# Reading a minibinder's interface with adenylate kinase

The target is an adenylate kinase from Pseudomonadota: MDLTRTLVIGNSGSGKSWLAERIAVHSGAAYVDLDLIHWLPGGYDVARERSEAIRLVQLAAEADRWVIEGIYGWLVNEVLADASALFWLCLDESECVANIRRRGVRRNGSLEAFDALQEWTTTYRSRTGSSSYVAHRTIFDRFSGDKKILLSRDAVTEFVGQLPL

The starting binder is an 80-residue miniprotein: MSDDDDDSSSSESSELVETLRQLFKLLLRLNAIFLRAAYLLSGEDYDDDDDDSDSDTSRFKIFINIFMDILADVEKAAKR

Predicted starting complex, target first:
Amino acid sequence: MDLTRTLVIGNSGSGKSWLAERIAVHSGAAYVDLDLIHWLPGGYDVARERSEAIRLVQLAAEADRWVIEGIYGWLVNEVLADASALFWLCLDESECVANIRRRGVRRNGSLEAFDALQEWTTTYRSRTGSSSYVAHRTIFDRFSGDKKILLSRDAVTEFVGQLPL
Amino acid sequence: MSDDDDDSSSSESSELVETLRQLFKLLLRLNAIFLRAAYLLSGEDYDDDDDDSDSDTSRFKIFINIFMDILADVEKAAKR
């Protein structure tokens, strides 16, 4: 599997960042969390202008080696043709929520934000838009390079354990 | 003068934009290096969310996010 230019997509709580970071370390690649591109600085409540976000993700994809991860299918689509590999972390929503709950509300964290994230996470298969199950499935089916669906936390950890160091 | 942009100003803006674009790519590679260092110091445990246990790593992500905003603003200004 050619991990030179890797996309990681999936729901909140699916382990996207955990997998993507380890691929990036393994490959010596640039690493981009799409939340940093999608949101302006200062709390993730103001979206970056759409054309600016597109330019930034395309610029990140100019690197020789990269890992880009996120839930935003509309940004993933802008660099899909440049990718060598695609991972879709397609865990059951109940497992994603369990993963989020295991971390808990941080000291001084917002209980309202924590509850909202859990509710958002449960809607993966029913919601519309580019951060949905249907959008991610469409991206996965259309991708012609090396690709893999990971269906559980155990599958993700097994894959990482098989990476050469 | 109002219809003819200063060529040196346009050239300087283009060089600044290109420099910032190259710095952005470098910052993204440094992010992975910092992650490697953090894993060597603390070990690896599965975490289904973003890893925020290392305050230096978190501060670097915040810096990259601010840099993206600056780069976008400079690109916009250079087109005017």

The binder lays two helices, joined by an acidic loop, against the target. At the site, the target's Val25, Leu36, Leu56 and Leu59 offer nonpolar surface, bordered by the charged Glu21, Arg48, Glu52, Arg55 and Glu62. Every structure and binding effect described here is a computed prediction, not a measurement.

Each step makes two replacements in the current lead, the best design so far.

## 1. Tyr46Asp and Asp52Gln

In the binder's loop, Tyr46 hydrogen-bonds to the target's Ser14 backbone and lies against its Trp18, Arg153, Val156 and Thr157. Asp52 has no lasting partner. How much does the ring matter?

Predicted affinity is about the same, so the starting design stays. Asp46 only grazes the target, while Gln52 hydrogen-bonds to the target's Glu21. Either the ring contributes little or the new bond compensates.

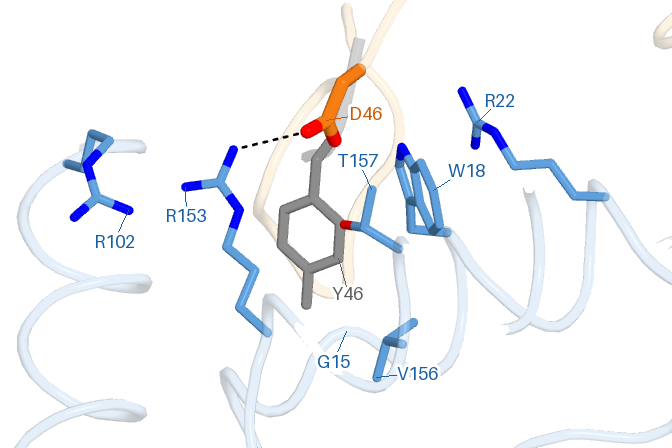
Tyr46Asp near the target's Trp18, Arg22 and Arg153, with the old side chain gray, the new one orange and target residues blue. Dashes in these pictures mark polar contacts in a single prediction; a bond that most other predictions lack is treated as absent in the text.

## 2. Asp50Gln and Asn65Ile

Asp50 brushes the target's Arg103. Asn65, in the second helix, hydrogen-bonds to the backbone of the target's Leu36 and Trp39. Can a nonpolar side chain stand in?

The pair comes out behind in the prediction. Gln50 makes no lasting contact. Ile65 touches the target's Leu36 and Pro41, as asparagine did, but cannot form those hydrogen bonds, the likelier cause.

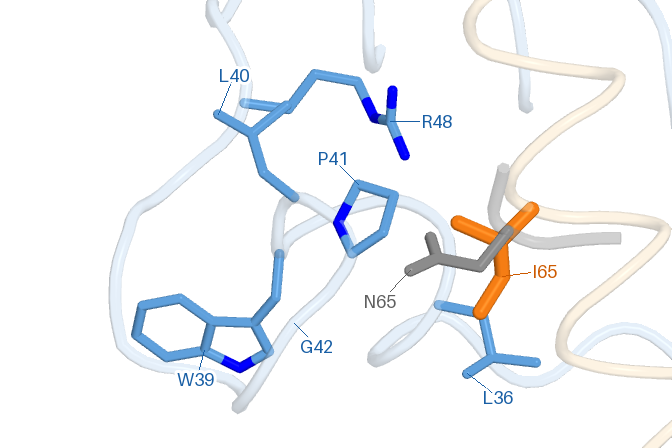
Asn65Ile beside the target's Leu36, Trp39 and Pro41.

## 3. Phe24His and Ile66Val

Phe24, in the first helix, rests on the target's Leu56, Leu59 and Ala60, and Ile66 on its Pro41. Will smaller side chains serve?

Predicted affinity is lower, and the binder cannot be placed reliably. Polar histidine may suit that greasy patch poorly, but the shorter valine could also contribute.

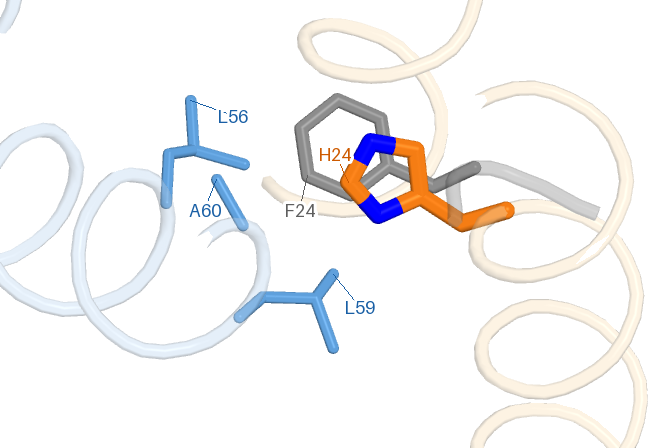
Phe24His with the target's Leu56, Leu59 and Ala60.

## 4. Arg36Thr and Ile66Leu

Arg36 leans on the target's Val25, and Ile66 on its Pro41. What happens when one shortens and the other changes its branching?

These replacements are expected to reduce affinity sharply. The modelled arrangement is too uncertain for its contacts to explain the size of the drop.

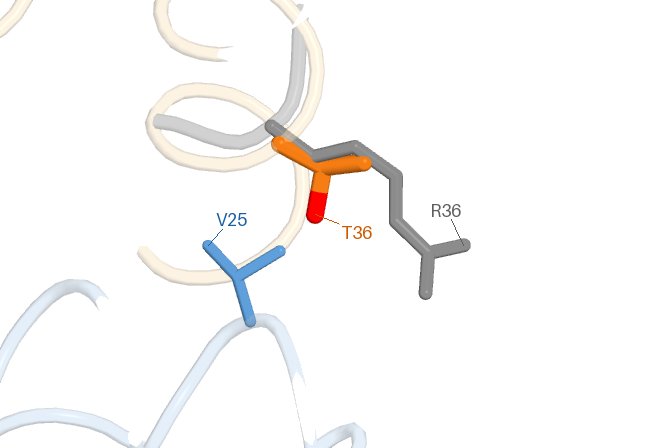
Arg36Thr beside the target's Val25.

## 5. Asp47Asn and Asp50Lys

Both loop aspartates skim the target's Arg103, and Asp47 also its Trp18. Does their negative charge count?

Predicted affinity hardly moves. Asn47 sits free, Lys50 still skims Arg103, and the binder's Asp54 gains a salt bridge with the target's Arg107. The loop seems able to swap partners.

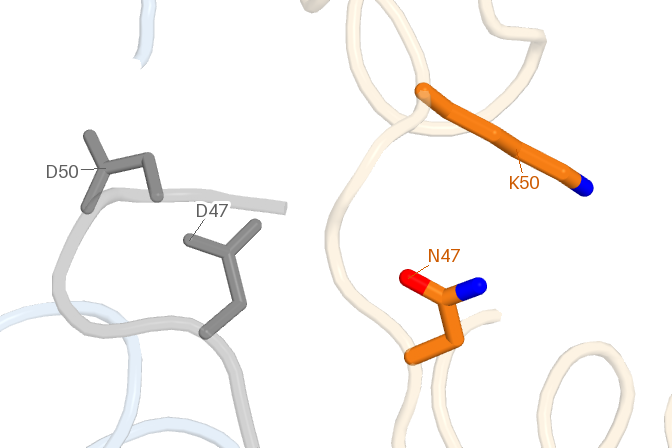
Asp50Lys and Asp47Asn, with the old binder laid onto the new pose and no target residue close enough to draw.

## 6. Leu35Phe and Lys76Ser

Leu35 meets the target's Glu21 and Tyr31, while Lys76 forms a salt bridge with its Glu52. How do a larger side chain and a smaller one fare together?

The design falls behind in the prediction. Phe35 keeps the same neighbors, Ser76 loses the bridge, and the binder moves, with its Lys61 now hydrogen-bonding to the target's Tyr31. The lost charge pair or the ring's bulk could be responsible.

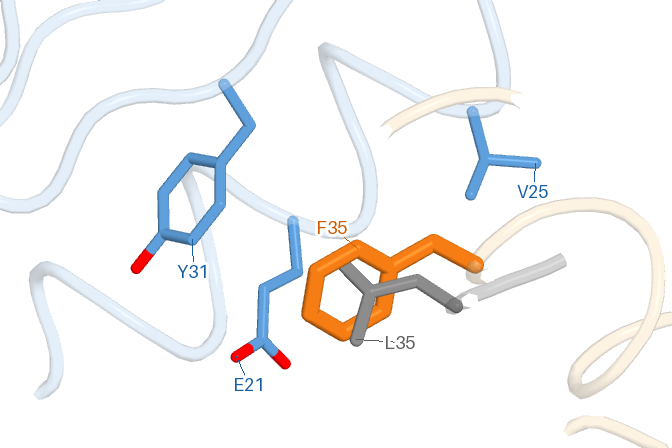
Leu35Phe among the target's Glu21, Val25 and Tyr31.

## 7. Asp48Gly and Ile66Pro

Asp48 hydrogen-bonds to the target's Gly15 and Asn99 and pairs with its Arg102. Ile66 touches the target's Pro41. Can the backbone accommodate glycine and proline here?

Predicted affinity is lower. Neither new residue holds a contact, the binder shifts, and its Asn65 loses both hydrogen bonds to the target's backbone. Proline may distort the helix beside Asn65, although Asp48's bonds vanish too.

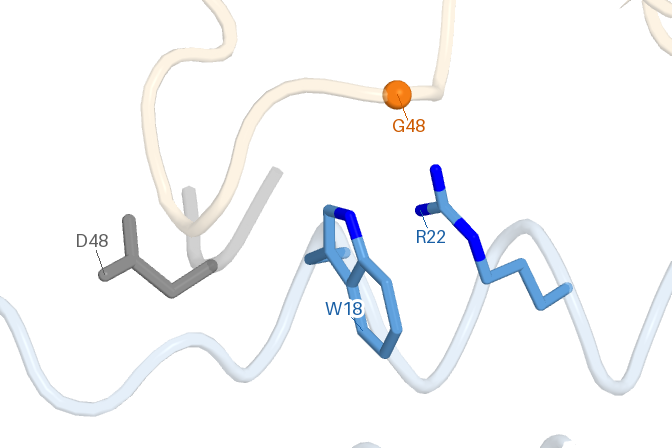
Asp48Gly with the target's Trp18 and Arg22, the old binder laid onto the new pose.

## 8. Ala32Pro and Asp47Lys

Ala32, in the first helix, only just reaches the target's Ala24, Val25 and Ala29. Asp47 skims its Trp18 and Arg103. What do a proline and a charge reversal bring?

The pair is expected to enhance affinity and becomes the current lead. Pro32 nestles against all three nonpolar residues, while Lys47 has no partner. The binder's Asn31 takes over from Leu35 in touching the target's Tyr31. Proline often strains helices, but here its ring plausibly fills a gap.

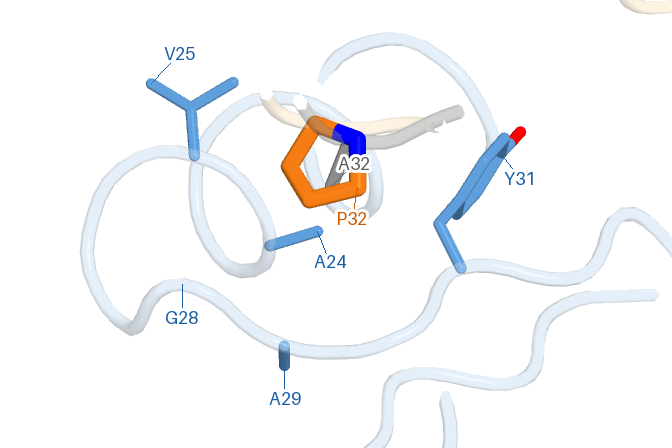
Ala32Pro beside the target's Ala24, Val25 and Ala29.

## 9. Asn31Gln and Ala72Val

Asn31 touches the target's Tyr31 and hydrogen-bonds to its backbone. Ala72 sits against the target's Glu52. Is there room for more at each?

Predicted affinity is higher, and both replacements carry forward. Gln31 preserves the hydrogen bond, and Val72 additionally reaches the target's Leu56. The binder's Lys61 also gains contact with the target's Tyr31 and a salt bridge to its Asp33. Fuller nonpolar packing may help, though neither replacement is tested alone.

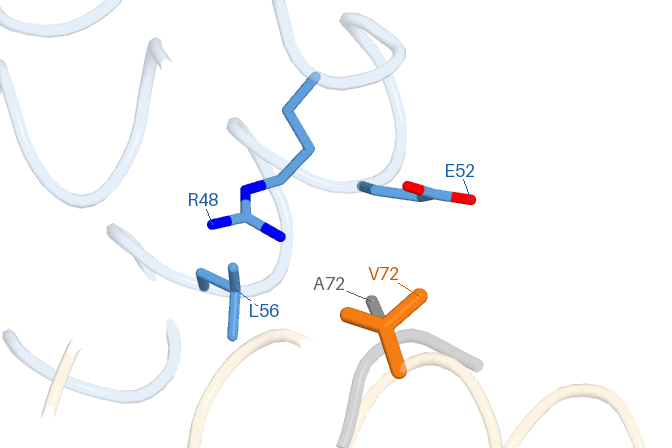
Ala72Val near the target's Arg48, Glu52 and Leu56.

## 10. Asp45Asn and Asp49Asn

Asp45 now just grazes the target's Trp18, and Asp49 has no partner. What follows from neutralizing both?

The prediction is level with the current lead, which stays. The binder shifts and its Arg29 meets the target's Ala29, but neither asparagine engages, suggesting these charges contribute little.

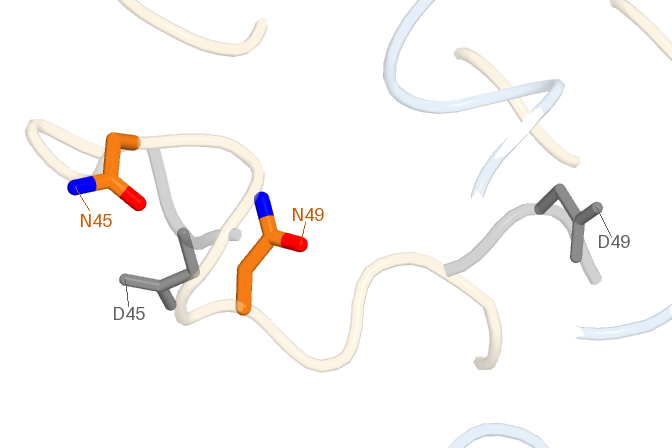
Asp49Asn and Asp45Asn, with the old binder laid onto the new pose and no target residue within drawing range.

## 11. Lys47Asp and Ser53Asp

Lys47 has no partner, and Ser53 brushes the target's Arg107. Does a more acidic loop make a difference?

Predicted affinity is essentially unchanged, and the pair is set aside. Asp47 skims the target's Trp18, while Asp53 sits free. Restoring Asp47 without evident cost suggests that Pro32 drove the gain in step 8.

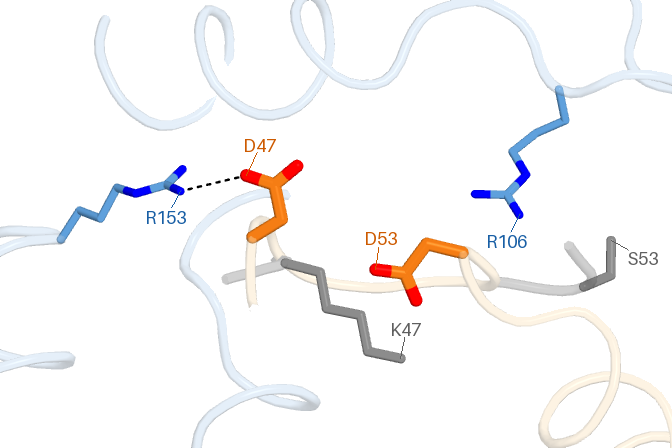
Ser53Asp and Lys47Asp with the target's Arg106 and Arg153, the old binder laid onto the new pose.

## 12. Glu44Gln and Asp54Gln

Glu44 lightly touches the target's Arg22, and Asp54 its Arg106. Will neutral amides do as well beside arginines?

The prediction shows a tie, leaving the current lead in place. Gln44 stays near Arg22, Gln54 rests against the target's Arg107, and the binder's Lys61 loses its bridge to the target's Asp33. These small exchanges may cancel.

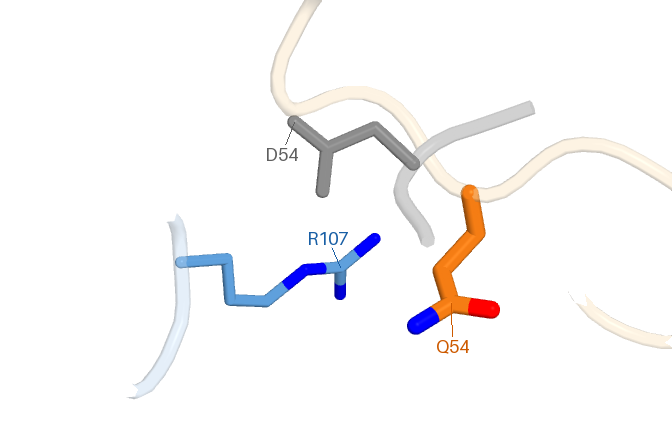
Asp54Gln beside the target's Arg107, the old binder laid onto the new pose.

## 13. Phe24Pro and Arg29Lys

Phe24 covers the target's Leu56, Leu59 and Ala60, and Arg29 touches its Ala30. How does the first helix take these replacements?

They are expected to reduce affinity. Pro24 keeps only Leu59, and Lys29 loses contact. The binder shifts, and its Leu28 loses a backbone hydrogen bond to the target's Tyr31. Like histidine earlier, proline probably cannot match phenylalanine's broad nonpolar face.

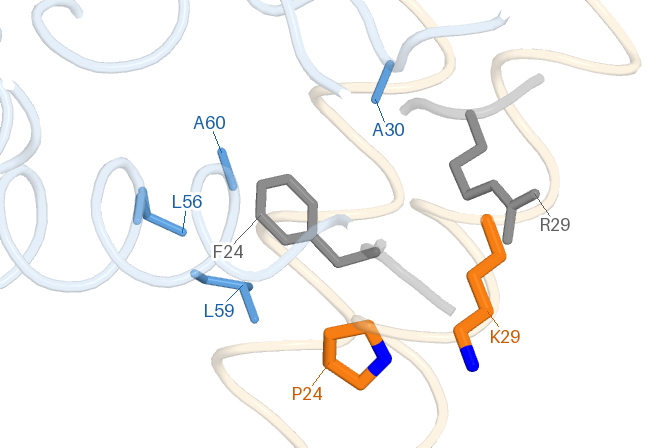
Phe24Pro and Arg29Lys with the target's Ala30, Leu56, Leu59 and Ala60.

## 14. Glu44Gln and Asp50Trp

Glu44 brushes the target's Arg22, while Asp50 now forms a salt bridge with its Arg103. What does a large ring do in the loop?

Predicted affinity stays about level, so the current lead remains. Gln44 sits free, and Trp50 spreads across the target's Ser14, Gly15, Trp18, Leu91, Asn99, Arg153 and Val156. Losing the bridge or ordering a flexible loop may offset that extra contact.

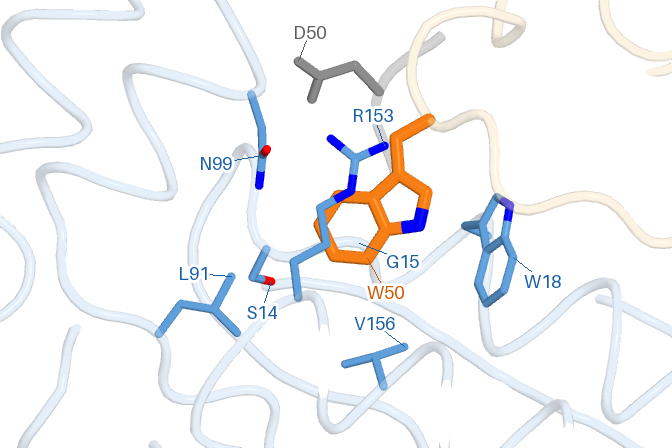
Asp50Trp among target residues including Trp18, Leu91 and Val156, the old binder laid onto the new pose.

## 15. Lys47Asn and Asp48Gly

In the current lead, neither Lys47 nor Asp48 holds on to the target. Does removing their charges matter?

There is no real change in predicted affinity, and neither is kept. Both new residues make only glancing contacts around the target's Asn99. This points toward Ile66Pro as the problem in step 7, although Asp48 had partners then.

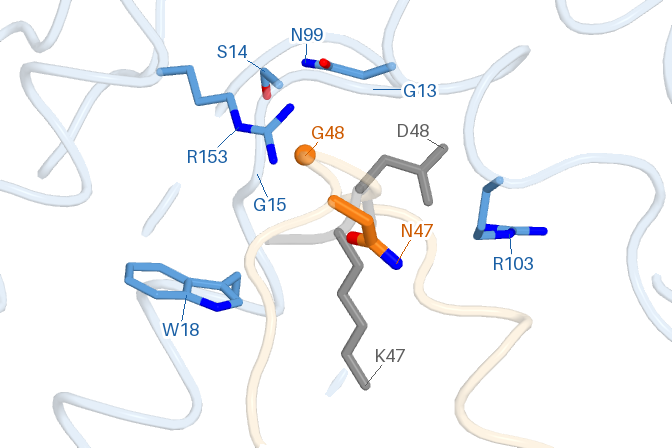
Asp48Gly and Lys47Asn near the target's Gly13, Gly15, Asn99 and Arg153.

## 16. Leu35Ile and Lys61Gln

Leu35 lies against the target's Glu21 and Val25. Lys61 forms salt bridges with the target's Glu21 and Asp33, hydrogen-bonds to its Tyr31 and touches its Leu36. What comes of reshaping one and neutralizing the other?

The pair comes out ahead in the prediction and is kept. The binder shifts, Ile35 retains both neighbors, and Gln61 keeps only Leu36. The contacts do not explain the gain, and neither replacement can be credited alone.

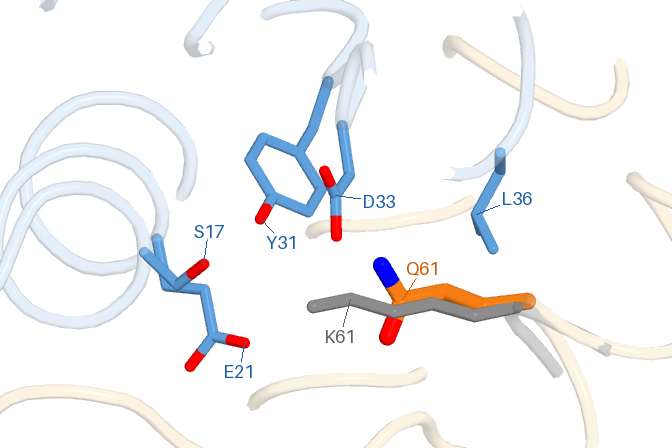
Lys61Gln near the target's Glu21, Tyr31, Asp33 and Leu36.

## What the predictions favor

The best design overall comes from step 16: MSDDDDDSSSSESSELVETLRQLFKLLLRLQPIFIRAAYLLSGEDYKDDDDDSDSDTSRFQIFINIFMDILVDVEKAAKR

It carries Asn31Gln, Ala32Pro, Leu35Ile, Asp47Lys, Lys61Gln and Ala72Val. Its predicted affinity is far higher than the starting design's, and its interface is modelled with confidence.

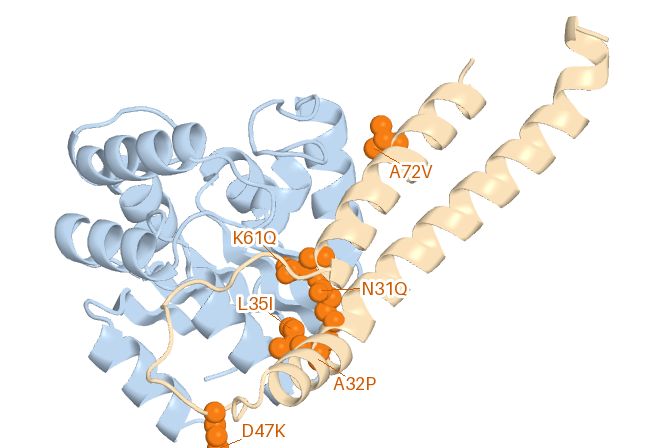
The final complex, with the target pale blue, the binder pale orange and side chains that differ from the start as orange spheres.

The predictions favor close nonpolar packing from both helices: Phe24 over the target's Leu56, Leu59 and Ala60, compact Pro32 and aliphatic Ile35 around its Val25, and Val72 reaching its Leu56. Binder amides suit positions 31 and 65, where they hydrogen-bond to the target's backbone, and neutral glutamine serves at 61. Along the edge, the binder's Lys25, Asp69, Glu75 and Lys76 pair with the target's Glu62, Arg48, Arg55 and Glu52, respectively.

Although every replacement comes in a pair, the predictions discourage replacing the binder's Phe24, Arg36, Asn65, Ile66 or Lys76, or putting a bulky ring at 35. Changes confined to the loop make little predicted difference, even when they add contacts.